Client: A loop leucine stands out in this mostly polar site on the Fe2OG dioxygenase domain of the PKHD-type hydroxylase Sbal_3634, from Shewanella baltica.

The target is: QFYPPLFNRYQGGETFGYHIDNAIRSTPDGMIRTDLSATLFLSEPENYQGGELVIQDTYGQQSIKLSAGSLVLYPSSSLHQVTPVLSGERTAAFMWLQS

My starting antibody Fv is: VH: QVQLVQSGAEVKKPGASVKVSCKGSGYNYFAYTAHWVRQAPGQRLEWIGEIISYGGRTKYNQKFKGRVTLTVDISASTAYMELSSLRSEDTAVYYCARPSPTVPDLIWGQGTLVTVSS VL: DVVMTQSPLSLPVTPGEPASISCRSSQSLVNSNGNSRLNWYLQKPGQSPQLLIYGASNRGSGVPDRFSGSGSGTDFTLKISRVEAEDVGVYYCMQTLKTRLTFGQGTKVEIK

Consultant: That leucine is L86. Binder residues carry HC or LC, for heavy or light chain, and unprefixed residues are the target's, all numbered sequentially along each chain. Every structure and outcome here is a computed prediction, with no experiment behind it.

Client: With the starting design as the template, our running best, what does LC S32Q do?

Consultant: It leaves the score about level. The template has no reliable placement on the target, and a longer polar side chain in CDR-L1 supplies none.

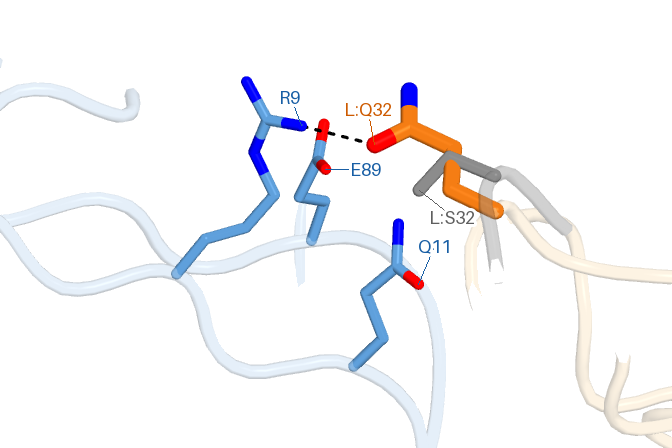
LC S32Q near R9, Q11 and E89, with the old side chain gray, the new one orange and target residues blue. Each close-up shows one of several predicted models, with close polar atoms joined by dashes; the text goes by what most predictions agree on, which may be fewer bonds.

Client: And HC P101Q + HC P104W + LC N31Y?

Consultant: That step is inferior by the score. It replaces two rigid CDR-H3 prolines and adds an aromatic ring to CDR-L1, but neither version docks convincingly, so contacts cannot explain the drop.

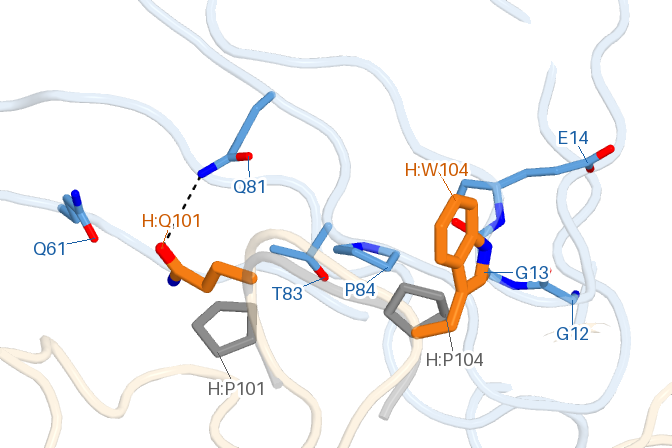
HC P101Q + HC P104W, with target residues including G13, T83 and P84.

Client: What about LC R37L?

Consultant: The score hardly moves. Trading this CDR-L1 charge for a hydrophobic side chain leaves the placement unresolved.

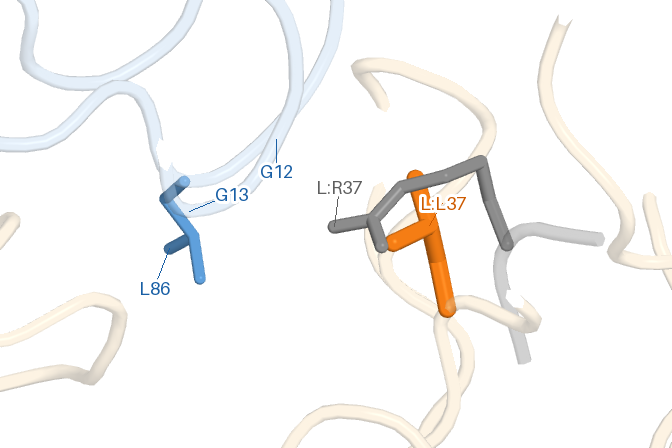
LC R37L beside G12, G13 and L86.

Client: LC L97N, in CDR-L3?

Consultant: Level again. With either leucine or a polar amide here, no trustworthy pose emerges.

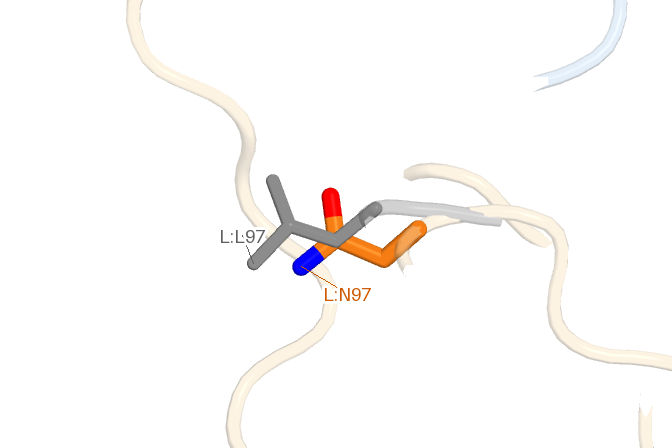
LC L97N, with no target residue near enough to draw.

Client: How does HC H35L fare?

Consultant: It is superior by the score and becomes the template. A credible pose now appears, with this CDR-H1 leucine just grazing Q49. So slight a contact suggests an indirect effect, perhaps better packing beneath the binding loops.

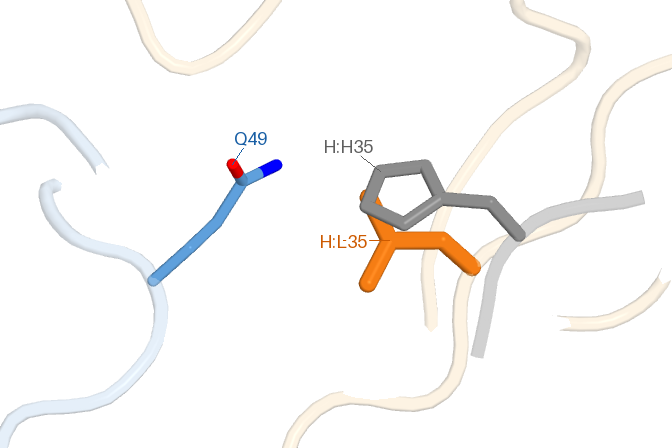
HC H35L beside Q49.

Client: HC A31Y, in the same loop?

Consultant: About even with the template. Alanine rests against I64 and K65, whereas the bulky tyrosine finds no lasting partner. Other contacts rearrange, and a new hydrogen bond from HC Y29 to E52 may help offset the losses.

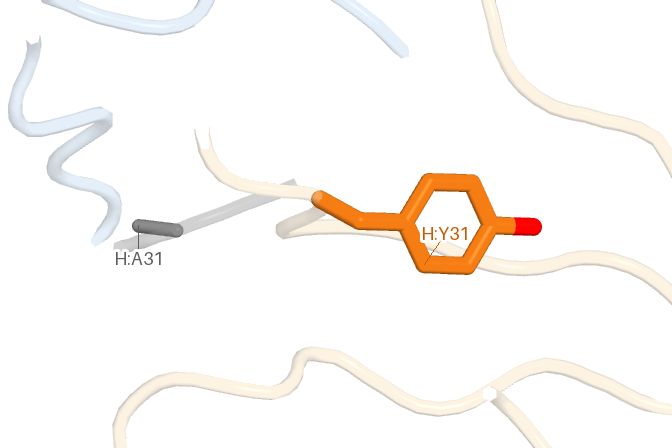
HC A31Y, with the old binder laid onto the new pose and no target residue near enough to draw.

Client: What does HC Y54E do in CDR-H2?

Consultant: It makes no real difference to the score. Tyrosine's packing against L66 gives way to glutamate's faint contact with K65 and L66, so the ring seems dispensable.

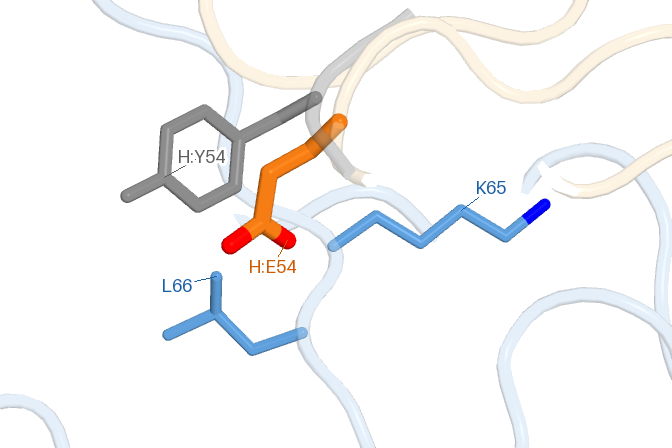
HC Y54E beside K65 and L66.

Client: And nearby, HC I52A?

Consultant: By the score, it is inferior. Isoleucine leans on P45, and alanine is apparently too short to reach it. The hydrogen bond from HC R57 to S67 also disappears.

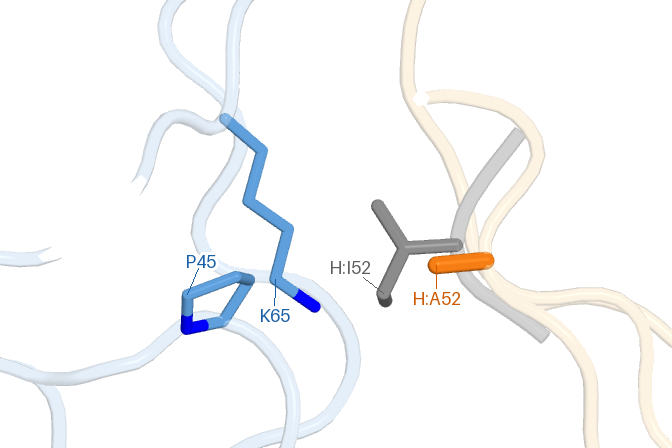
HC I52A with P45 and K65.

Client: What about HC A31L + LC R37F + LC L101Y?

Consultant: Far inferior by the score. In the template, HC A31 meets I64 and K65, LC R37 hydrogen-bonds to the G12 backbone, and LC L101 in CDR-L3 lies against Q49. With the replacements, no dependable pose survives. Crowding or the lost donor could be responsible, but no single edit can be blamed.

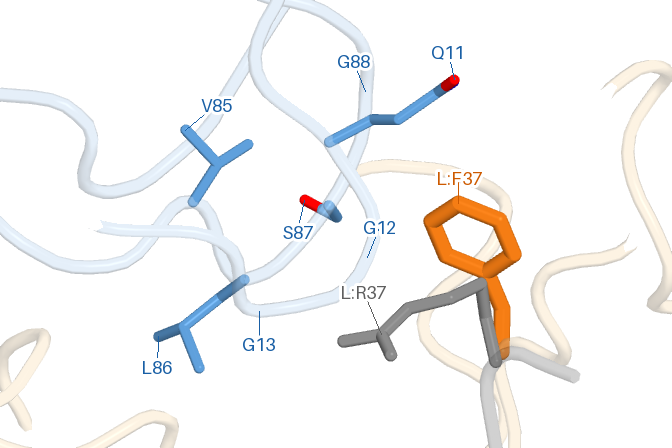
LC R37F, with target residues including Q11, G12 and L86.

Client: HC I52V by itself?

Consultant: That is inferior by the score. The shorter valine still reaches P45, so the local contact does not explain it. Farther away, CDR-H1 contacts shift and HC P104 leaves P84.

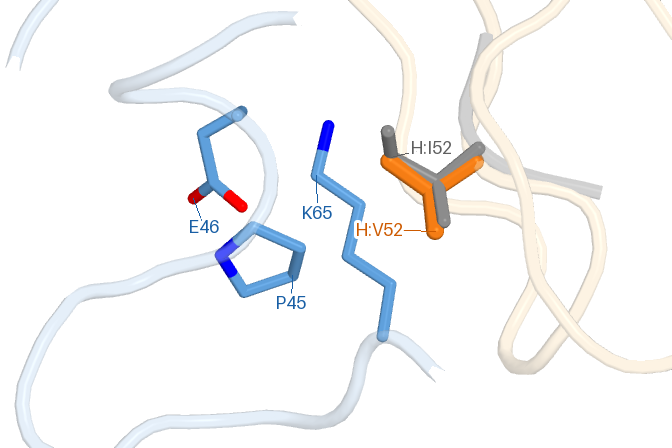
HC I52V with P45, E46 and K65.

Client: How about HC T33Q + HC S100W + LC S32T?

Consultant: The score rates it inferior. In CDR-H1, glutamine keeps threonine's hydrogen bond to K65 and adds others to the Y48 and G50 backbones. The tryptophan only brushes P84, as serine does, and LC T32 still bonds to R9 and Q11. However, HC K59 loses its bond to the E46 backbone and HC P99 leaves Q49, so local gains may carry costs elsewhere.

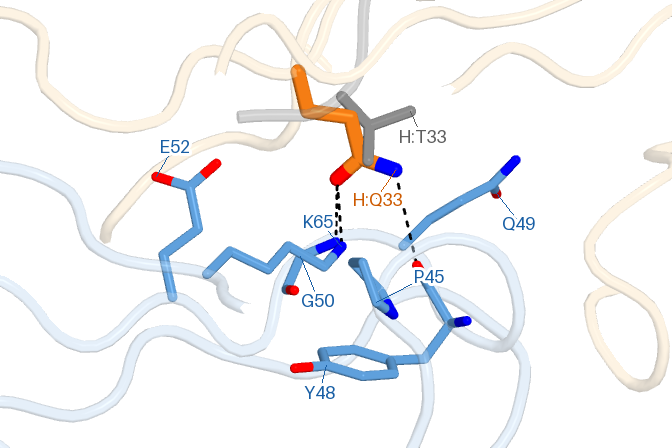
HC T33Q, with target residues including Y48, G50 and K65.

Client: HC P104A, in CDR-H3?

Consultant: Essentially a tie. Proline contacts G13 and P84, while alanine keeps only G13. New packing by HC Y29 along Q61 to S63 may compensate.

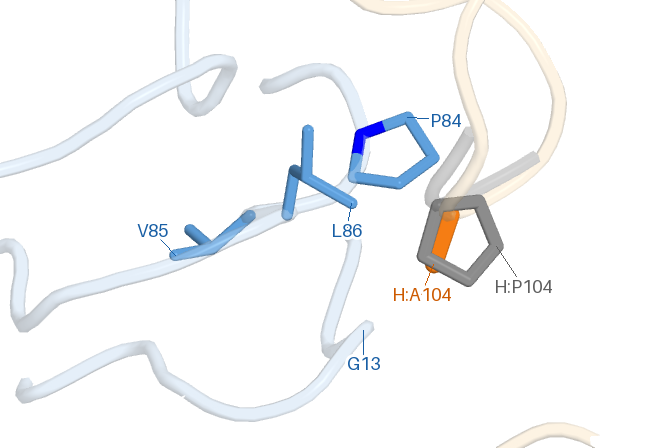
HC P104A with G13, P84, V85 and L86.

Client: What comes of LC N33R in CDR-L1?

Consultant: The score stays about where it is. Asparagine's hydrogen bond to E14 becomes a salt bridge, and arginine also reaches Q11 and the R9 backbone. Its positive charge sits near that of R9, which may cancel the benefit.

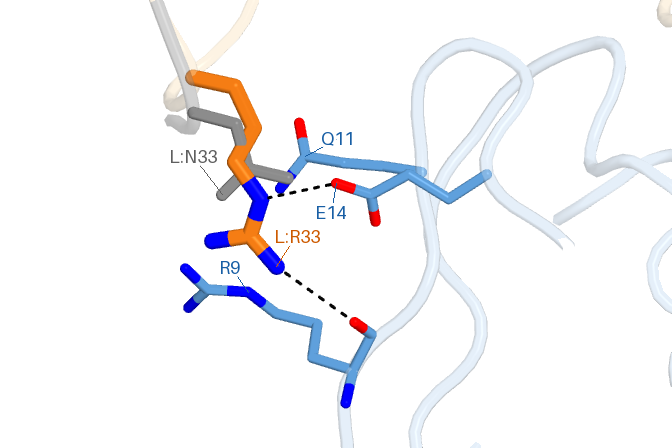
LC N33R among R9, Q11 and E14.

Client: And HC P101L?

Consultant: Neither superior nor inferior. Proline skims Q81, T83 and P84, while leucine settles against T83. Hydrogen bonds from HC K59 and LC S32 are lost, possibly balancing that packing.

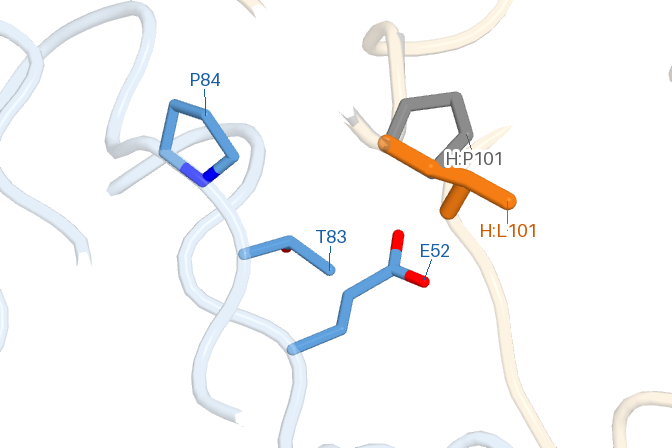
HC P101L with E52, T83 and P84.

Client: HC Y32F + HC I52V + LC R100Q?

Consultant: This step is on a par with the template. Either CDR-H1 ring only grazes E52, valine keeps P45, and LC position 100 in CDR-L3 has no stable partner before or after. The cost of valine alone is not apparent here, and the contacts do not say why.

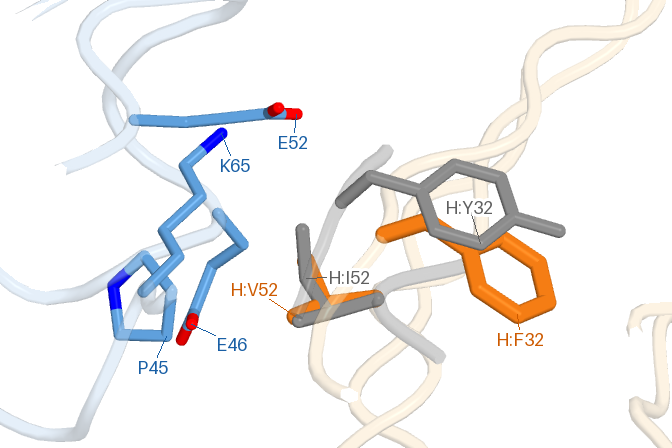
HC Y32F + HC I52V with P45, E46, E52 and K65.

Client: What about HC Y32S + HC I52V + HC Y54E?

Consultant: The combination is superior by the score, and all three edits enter the template. Valine now meets E46 as well as P45, and glutamate keeps the L66 packing while adding a hydrogen bond to S67. Serine, like tyrosine, has only marginal contact with E52.

Alone, HC I52V is inferior and HC Y54E level. Removing the HC Y32 ring may let CDR-H2 sit differently, but no step isolates that edit.

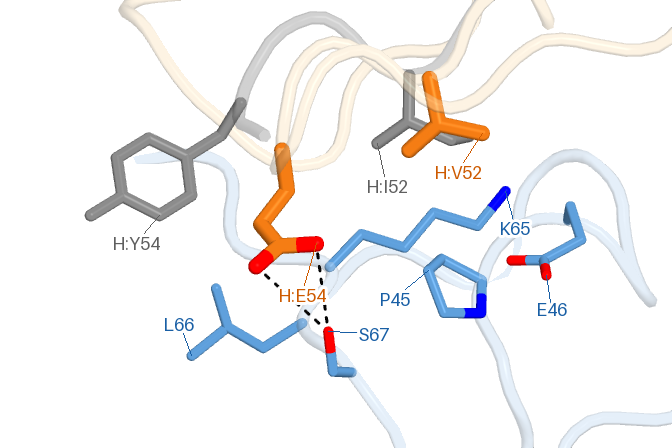
HC I52V + HC Y54E with P45, E46, K65, L66 and S67.

Client: How does HC S100L do in CDR-H3?

Consultant: It comes out far inferior by the score. Both side chains scarcely reach P84, yet HC V52 loses E46, and HC R57 loses P45 and S67. I infer that bulk here disturbs the wider fit, which is consistent with the inferior step containing HC S100W.

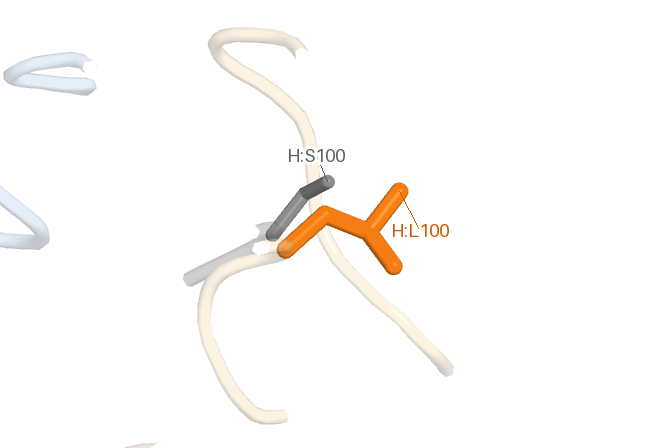
HC S100L, with no target residue near enough to draw.

Client: And LC R37K?

Consultant: Slightly superior by the score, so it joins the template. Arginine hydrogen-bonds to the backbones of G12 and L86, whereas lysine bonds to those of Q11 and L86, and both lie against G12. Lysine may fit between these loops a little better. The earlier tie with leucine tells us little, since that design has no settled pose.

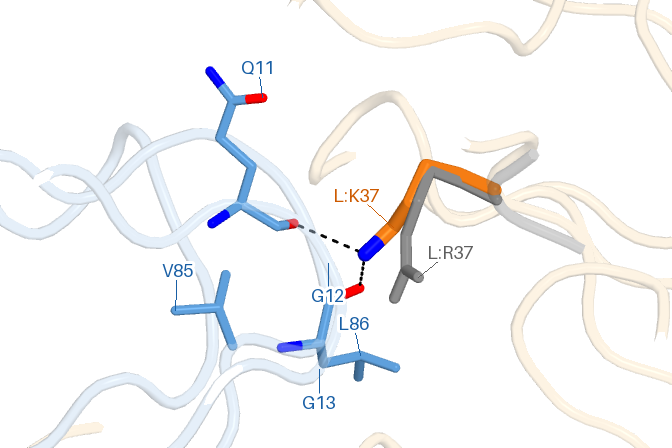
LC R37K, with target residues including Q11, G12 and L86.

Client: Which design is best overall?

Consultant: The one carrying HC Y32S + HC H35L + HC I52V + HC Y54E + LC R37K. It is far superior to the start by the score, though its predicted interface is only moderately confident.

Its sequence is: VH: QVQLVQSGAEVKKPGASVKVSCKGSGYNYFASTALWVRQAPGQRLEWIGEIVSEGGRTKYNQKFKGRVTLTVDISASTAYMELSSLRSEDTAVYYCARPSPTVPDLIWGQGTLVTVSS VL: DVVMTQSPLSLPVTPGEPASISCRSSQSLVNSNGNSKLNWYLQKPGQSPQLLIYGASNRGSGVPDRFSGSGSGTDFTLKISRVEAEDVGVYYCMQTLKTRLTFGQGTKVEIK

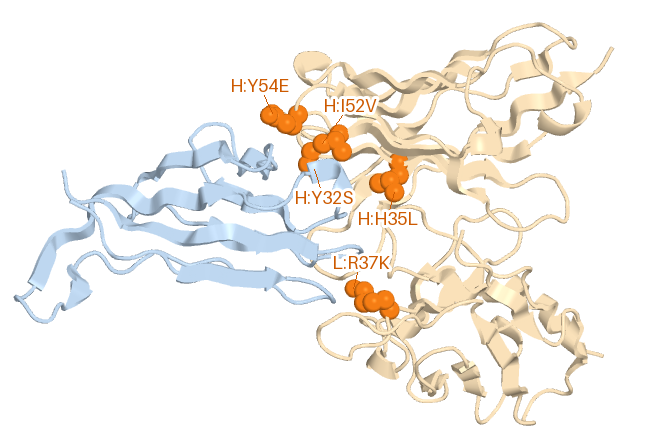
The final complex, with the target pale blue, the binder pale orange and side chains that differ from the start as orange spheres.

Client: So what does this target want from a binder?

Consultant: The predictions favor complementary charges and hydrogen bonds around small packing patches. HC R57 forms salt bridges with E44 and E46, and HC R98 with E52. Small hydroxyl side chains, HC S32 and HC T33, bond to E52 and K65 respectively, and HC E50 bonds to Q49. HC V52 covers P45 while HC E54 reaches S67, a pairing seen to be favored only alongside HC S32. Leucine is preferred to histidine at HC 35.

Around Q11 and E14, the modelled interface uses small polar residues at LC 31 to 33, and a positive donor at LC 37 links the Q11 and L86 backbones. HC L106 and LC T96 rest against L86 itself.

The predictions argue against bulk at HC 100, shortening HC 52 on its own, and putting large hydrophobic groups at HC 31, LC 37 and LC 101 together. They favor judging each new contact by what the rest of the interface gives up for it.